# Fitting a nanobody to a DUF1365 family protein

The binder covers a short helix, its flanking loops and a nearby strand on the target, a DUF1365 family protein from Gammaproteobacteria. All structures and changes in binding come from computation, not experiment.

Target sequence: MISGIYQGSVRHRRFSPVDHKFTYSLYMLAIDLDETDSVLSQSWVLGHKWFNPLRIKRNDHFKNSALSFKQTVIEQVNTLTDSPLHIEQTRVVMVSQARCFGLYFSPANFYFCYAKNADGHEACQYMLAEVSNTPWNQKHYYLIDLDRTKRNEPLINKKVFHVSPFMQMEMEYRWKITPPKNNLLVHIENWPLHNSPSTGQIDKVFDATVALKKVPITHRNLVKLIMTTPVMTAKIFAGIYWQALKLFIKRVPFIGHPESK

Starting nanobody: ELQLVESGGGLVQAGGSLTVSCAASGFTSNYVLMGWSRQAPGKERELVAGIYKNGYTFYADTVKGRFTISRDNAKNTLYLQMNSLKPEDTAMYYCARKENRTPGNLDYFDYWGQGTQVTVSG

The predicted pose of the binder on its target:
């Protein structure tokens, strides 16, 4: 079964304007959207209902769509690419934290899209990243093309940030990704597009690394997960808001409010 | 001014048919996606059908086979033909349009109409 529990660590490092690093343990569920019934049959701990300790709630993911979950992901990807996916030839693996005892907190969700090539072999063609902008709780979507010929090239997502009332900064995101198998790696770097006005050099502003290992979805492993999740969720929640507060106090970009267009 | 104006809503008997339309003014022919969303009483607005610039269409499972999205680019008009209507289809229907102006911050749609009410009586 491709679906699994992925456990490991996340490292966050911010380099500019001030140094700050933070590491914590977490889990994510990788669920093949074609295996959902099989996954949910493994234990009462994981389900769709309000009484399941771990809940996959459809409206936690891509609200405002009457499409199936898989179709919703595919159409979101298709708005971002010239090489569209077709549902009949595509497998989608969602990587997310579940709603735990009624609390949903998943700052980043990943959707890995596998398409068959001409040889009939599946290859992971895209990763759609859904990143929640804490504390503003706005969601941003990044499409990463995982074509082997492009793996060493940065995916550039330009964003204008208001660093101060007198300055705006263009930024790019660079990604390194290993799709979920025995391991999952998602590494993101944030770089300014121009030399720093203060130093005249180009330096990495931020990076984050999610490095996880697979364990099977079983009743035993799900019970173990719920016994640790309330503490882990609280640690992640507190750490993220504490990090945001420290960066705000140290005057790391106070203008993290992208306006809606 | 940029506007999306829906029309054609109304009261219809279960099993009946209705066409809603959406006139766009001020927009160029350059778009990514046009679509229809609906909002039933007490529920959140939800996407039910879309059509890309290249003509590819998609539908929610609950309306597939009953609803047909189409467009007339020369008239800058979007249509939704609704057949075999059920009481569950009762909702405010909104026309929407995606211009794809910011790749990192995309929602499905950038612009919305005011909506047209469709009521299906049993």
């Amino acid at each position: 079964m491709i679906s699994g529990i992925y456990q490991g660590s996340v490292r966050h490092r911010r380099f500019s304007p001030v140094d700050h690093k933070f590491t914590y343990s977490l889990y994510m569920l990788a669920i093949d959207l074609d295996e959902t019934d099989s996954v949910l049959s493994q234990s009462w701990v994981l389900g769709h209902k309000w009484f399941n300790p771990l809940r996959i709630k459809r409206n936690d993911h891509f609200k405002n769509s009457a499409l199936s979950f898989k179709q919703t992901v595919i159409e979101q990807v298709n708005t971002l690419t010239d090489s569209p996916l077709h549902i009949e030839q595509t497998r989608v693996v969602m990587v997310s934290q579940a709603r735990c005892f009624g609390l949903y907190f998943s700052p980043a969700n990943f959707y890995f899209c596998y398409a068959k090539n001409a040889d009939g072999h599946e290859a992971c063609q895209y990763m759609l990243a859904e990143v929640s902008n804490t504390p503003w709780n706005q969601k941003h979507y990044y499409l990463i093309d995982l074509d082997r010929t492009k793996r060493n090239e940065p995916l550039i997502n330009k964003k204008v940030f208001h660093v101060s009332p007198f300055m705006q900064m263009e930024m790019e995101y660079r990604w390194k990704i290993t799709p979920p198998k025995n391991n999952l790696l998602v590494h993101i770097e944030n770089w300014p597009l121009h030399n720093s006005p203060s130093t005249g050099q180009i330096d990495k502003v931020f990076d984050a690394t999610v490095a996880l290992k697979k364990v099977p979805i079983t009743h035993r492993n799900l019970v173990k997960l719920i016994m640790t999740t309330p503490v882990m969720t609280a640690k992640i929640f507190a750490g993220i808001y504490w990090q945001a507060l420290k960066l705000f106090i140290k005057r790391v970009p106070f203008i993290g409010h992208p306006e809606s267009k | 001014e940029l506007q999306l104006v829906e029309s054609g809503g109304g009261l219809v008997q279960a099993g009946g048919s209705l066409t809603v339309s959406c006139a766009a003014s001020g927009f160029t022919s350059n778009y990514v996606l046009m679509g229809w969303s609906r909002q039933a009483p007490g529920k959140e607005r939800e996407l039910v059908a879309g059509i890309y610039k290249n003509g590819y269409t998609f539908y929610a499972d609950t309306v597939k086979g009953r609803f047909t999205i189409s467009r007339d680019n020369a008239k800058n008009t979007l249509y939704l033909q609704m057949n075999s209507l059920k009481p569950e289809d009762t909702a405010m229907y909104y026309c929407a349009r995606k211009e794809n102006r910011t790749p990192g911050n995309l929602d499905y749609f950038d612009y919305w109409g005011q909506g047209t009410q469709v009521t299906v009586s049993g």

Numbering is sequential along each chain and follows no antibody scheme. Each variant is made from and compared with the template, the best design so far. Mutations are always in the binder.

## The helix face and its borders

Problem 1. Binder Y52, in CDR2, hydrogen-bonds to target E75 and rests against N78, while binder L106, in CDR3, touches target L80. How do Y52K and L106N fare together?

Solution. The variant ranks far worse, with no reliable pose. Losing two largely nonpolar side chains may weaken packing, but their effects cannot be separated.

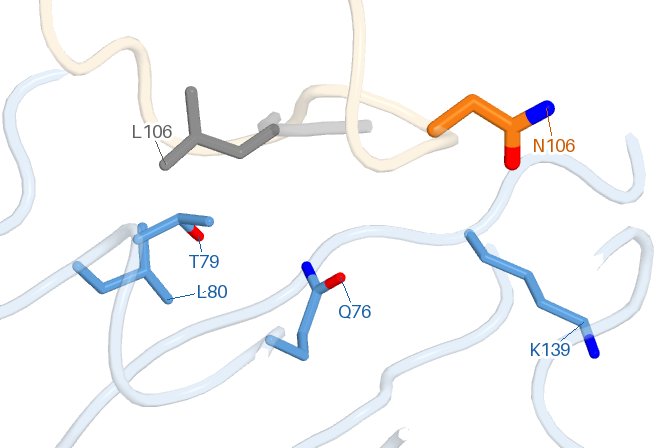
L106N on the template's pose near target Q76, T79 and L80, with the old side chain gray, the new orange and target residues blue. These views use one predicted model apiece and draw its polar contacts as dashes; the text counts only contacts that most of the models share.

Problem 2. Binder F58 lies against target L67 and E75, and binder G104 shares a backbone hydrogen bond with target Y141. What follows from F58N with G104D?

Solution. Predicted binding falls sharply, and the binder's placement is uncertain. The missing ring or crowding at the former glycine could be responsible.

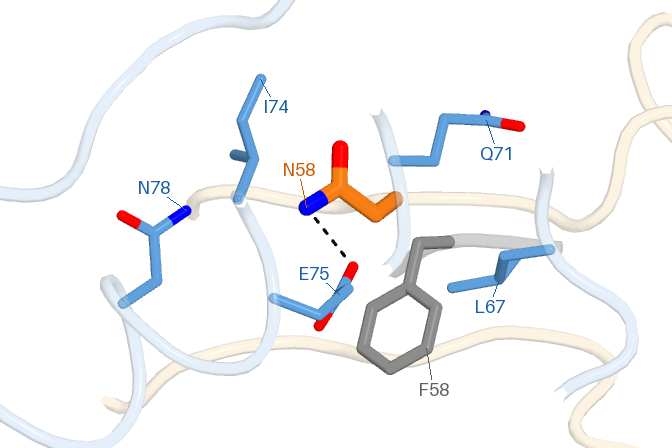
F58N beside target L67, Q71 and E75.

Problem 3. Next to F58, binder Y59 only grazes target L67. What do F58Y and Y59H do?

Solution. They are predicted to be very damaging. No dependable pose shows whether the added hydroxyl or the histidine is at fault.

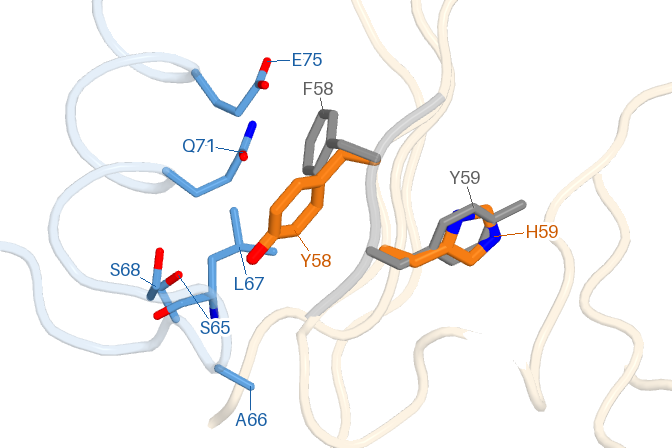
F58Y and Y59H on the template's pose, near target L67 and E75.

Problem 4. Binder V32, in CDR1, touches target T79, close to where Y52 meets the helix. How does V32I with Y52N compare?

Solution. It ranks worse and cannot be placed confidently. Asparagine may cover the helix poorly, though the bulkier isoleucine could contribute.

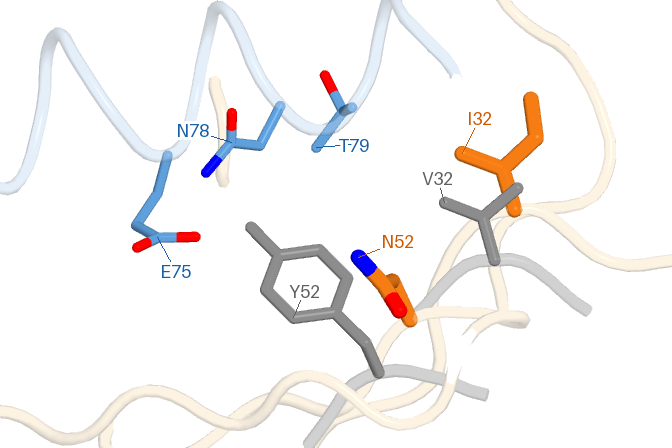
Y52N and V32I beside target E75, N78 and T79.

Problem 5. Y52T replaces the ring on target E75 and N78, and N100T alters a residue with no lasting target contact. What results?

Solution. The pair ranks far worse, again without a trustworthy pose. Loss of the ring is the likelier cause, though it is not isolated.

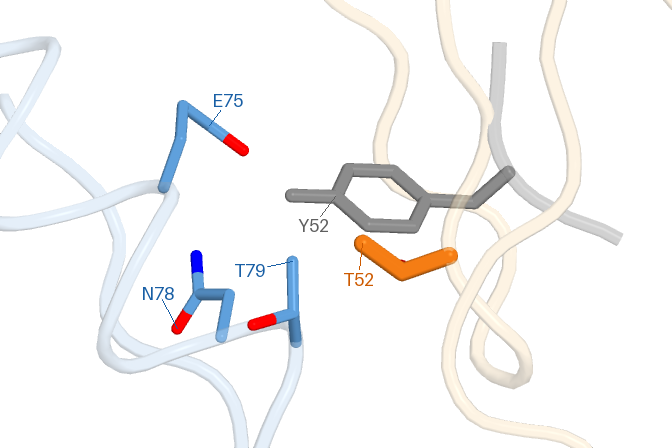
Y52T beside target E75, N78 and T79.

Problem 6. What if Y52W alone changes the ring that hydrogen-bonds to both the side chain and backbone of target E75?

Solution. It is predicted to boost binding and enters the template. W52 keeps the side-chain bond, loses the backbone bond and also reaches target T79. The pose shifts: binder R101 bonds to the backbone of target T79, binder P103 meets target L80 and Y141, and binder Y108 loses contacts. The broader ring may help partly through this repositioning.

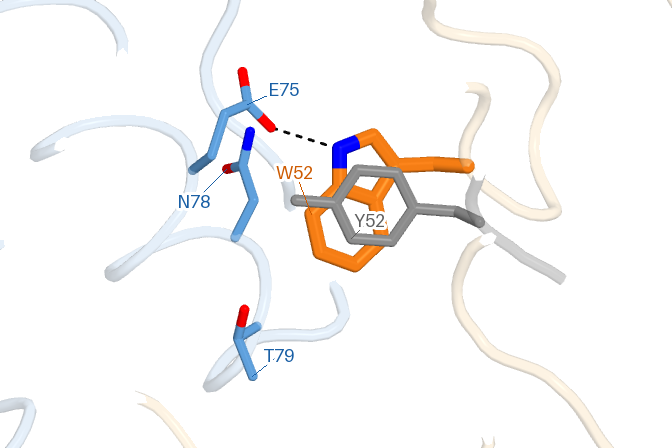
Y52W beside target E75, N78 and T79.

Problem 7. Binder F58 now sits against target L67, Q71 and E75. What does F58R do?

Solution. Binding is predicted to diminish greatly, and no convincing pose emerges. Despite the nearby glutamate, this patch appears to need nonpolar packing more than an opposite charge.

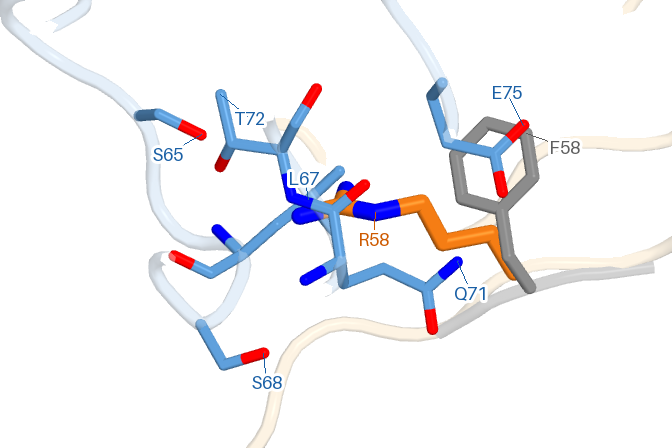
F58R on the template's pose, near target L67, Q71 and E75.

## CDR3 and CDR2 along the helix

Problem 8. The backbone of binder G104 now bonds to target Q76, while binder D107 brushes target N64. How do G104S and D107F fare?

Solution. The variant ranks better and becomes the template. S104 makes backbone hydrogen bonds to target Q76 and T79 and touches L80. F107 settles against target S65 and T72, and binder L106 gains a backbone bond to target Q76. Fuller coverage of the helix probably helps, but neither mutation can be credited alone.

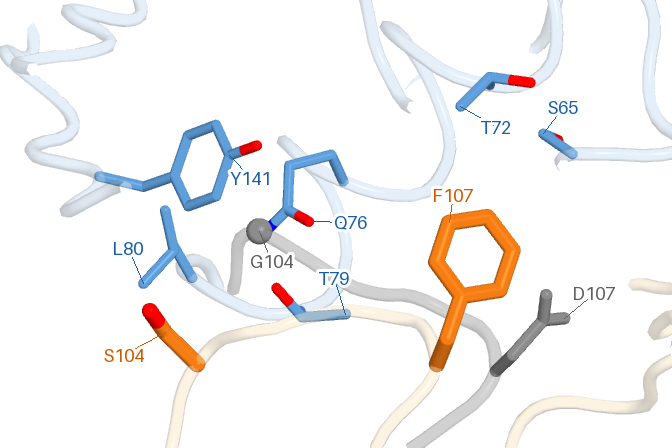
G104S and D107F near target S65, T72, Q76 and T79, with the old binder laid onto the new pose.

Problem 9. Binder Y56 hydrogen-bonds to target Q71 and E75 and leans on H86. What is the effect of Y56S?

Solution. It is predicted to be highly damaging. S56 keeps no stable contact, presumably because its hydroxyl cannot reach the helix without the ring.

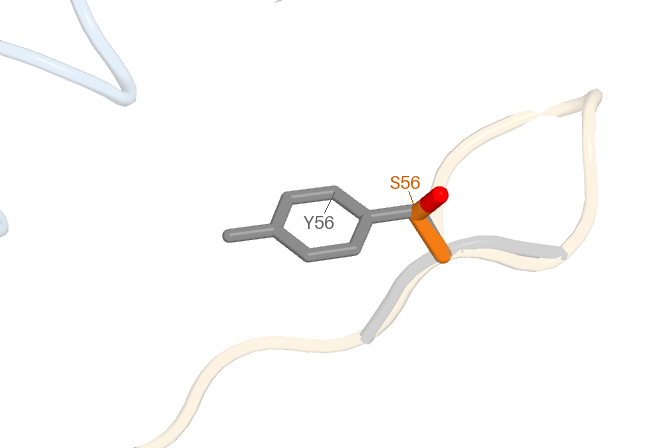
Y56S, with the old binder laid onto the new pose and no target residue close enough to draw.

Problem 10. Binder N105 lightly contacts target Q76 and Y141. How does N105Q rank?

Solution. It ranks far worse. Q105 only skims target Q76, while binder L106 loses target T79 and binder F107 loses target T72. The extra methylene may unsettle the neighboring loop residues.

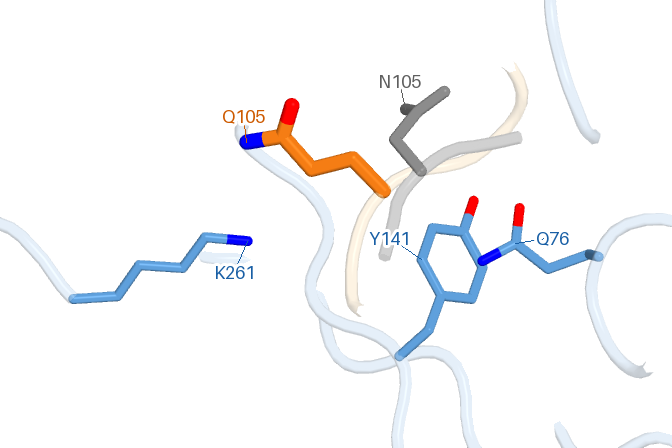
N105Q near target Q76, Y141 and K261.

## CDR1, CDR2 and the end of the helix

Problem 11. Binder N30 has no persistent target contact, and W52 bonds to target E75 and covers N78 and T79. What comes of N30S with W52Y?

Solution. The pair is predicted to be advantageous and is carried forward. Y52 regains its bond to the backbone of target E75, and binder V32 meets target T79. Binder R101 trades bonds to the backbone of target N78 and T79 for packing against L80 and T81. Since tryptophan ranks better in variant 6, the preferred ring may depend on the altered CDR3, or S30 may help indirectly.

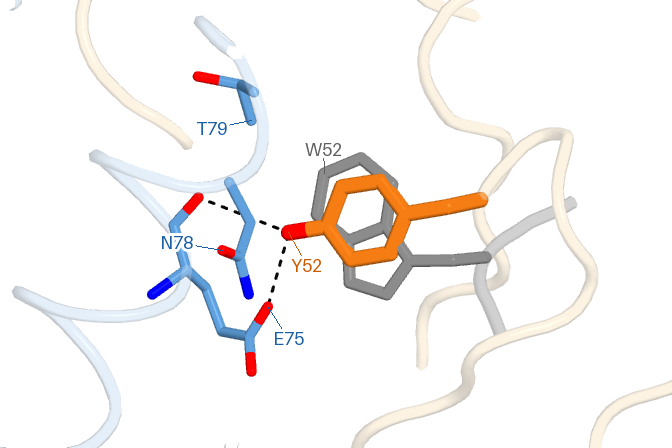
W52Y beside target E75, N78 and T79.

Problem 12. Binder L33 scarcely reaches target T79, and Y52 hydrogen-bonds to target E75. What do L33I and Y52F change?

Solution. The ranking is about the same, so the template stays. I33 makes no steady contact, and F52 loses the bonds but still covers target N78 and T79. The ring seems to matter more than the hydroxyl, although a new salt bridge from binder E44 to target K63 may compensate.

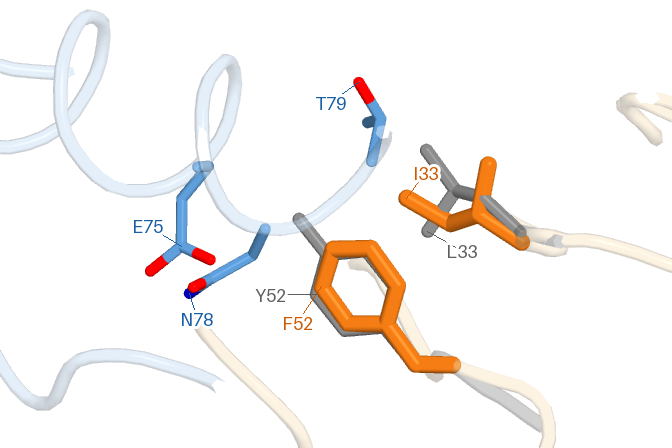
Y52F and L33I near target E75, N78 and T79.

## CDR3 between helix, loop and strand

Problem 13. Binder N105 rests on target Y141. Binder L106 touches target E75 and Q76, bonding to Q76 through its backbone. How do N105D and L106I fare?

Solution. They are predicted to be tolerated, with little change, and are not adopted. Both positions keep their contacts, plausibly because aspartate matches asparagine in size and isoleucine remains hydrophobic.

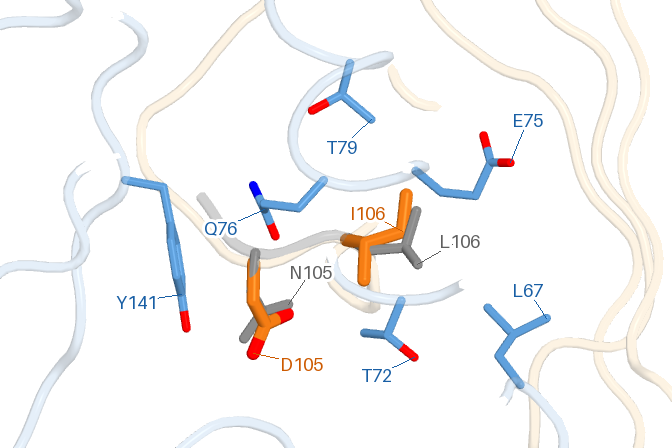
L106I and N105D near target E75, Q76 and Y141.

Problem 14. Binder R101 lies along target T79, L80 and T81, bonds to the T81 backbone and forms a salt bridge with D82. What does R101G do?

Solution. Predicted binding drops steeply. G101 holds none of these contacts, and binder Y56 loses its bond to target E75. Arginine's reach and charge likely anchor this edge, and glycine may also loosen the loop.

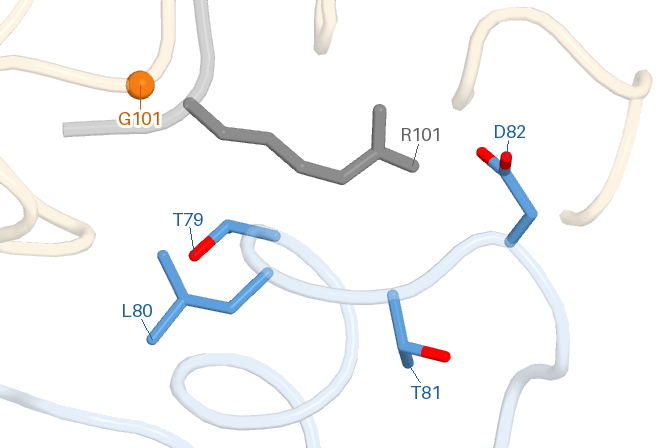
R101G beside target T79, L80, T81 and D82.

Problem 15. Binder L106 sits against target E75 and Q76, while Y108 now has no regular target contact. What follows from L106D with Y108R?

Solution. The variant ranks far worse. D106 makes only glancing contacts, R108 stays unengaged, and binder P103 loses its backbone bond with target Y141. A carboxylate near target E75 is a plausible cause, though Y108R may contribute.

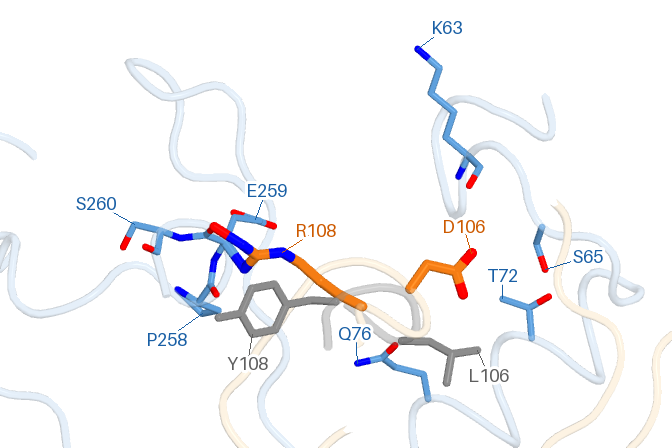
L106D and Y108R near target K63, T72 and Q76.

## The whole interface

Variant 11 is the best overall. It ranks far better than the start and has a confidently predicted interface. It carries N30S, G104S and D107F, with tyrosine back at position 52.

Final nanobody: ELQLVESGGGLVQAGGSLTVSCAASGFTSSYVLMGWSRQAPGKERELVAGIYKNGYTFYADTVKGRFTISRDNAKNTLYLQMNSLKPEDTAMYYCARKENRTPSNLFYFDYWGQGTQVTVSG

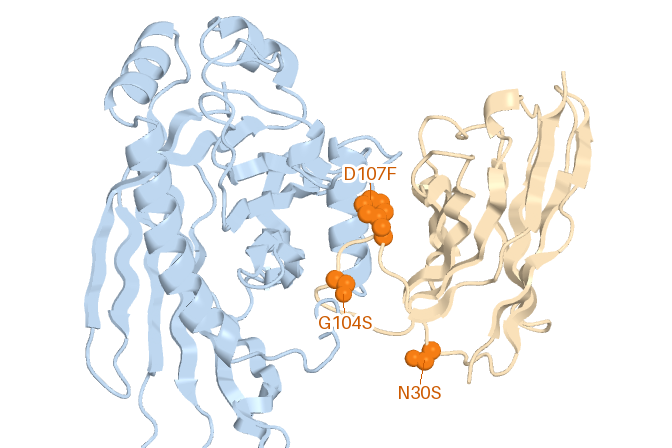
The final complex, with the target pale blue, the binder pale orange and side chains that differ from the start as orange spheres.

The predictions favor aromatic CDR2 side chains around target E75: a ring at binder position 52, tyrosine at 56 and phenylalanine at 58. In CDR3 they favor arginine at 101 reaching target D82, a residue of asparagine's size at 105, a hydrophobic one at 106, and S104 with F107 as a pair.

They argue against shrinking Y56 or R101, placing arginine at 58, or lengthening 105 to glutamine. Nonaromatic residues at 52 and polar ones at 106 also look unfavorable, though that evidence comes only from paired mutations.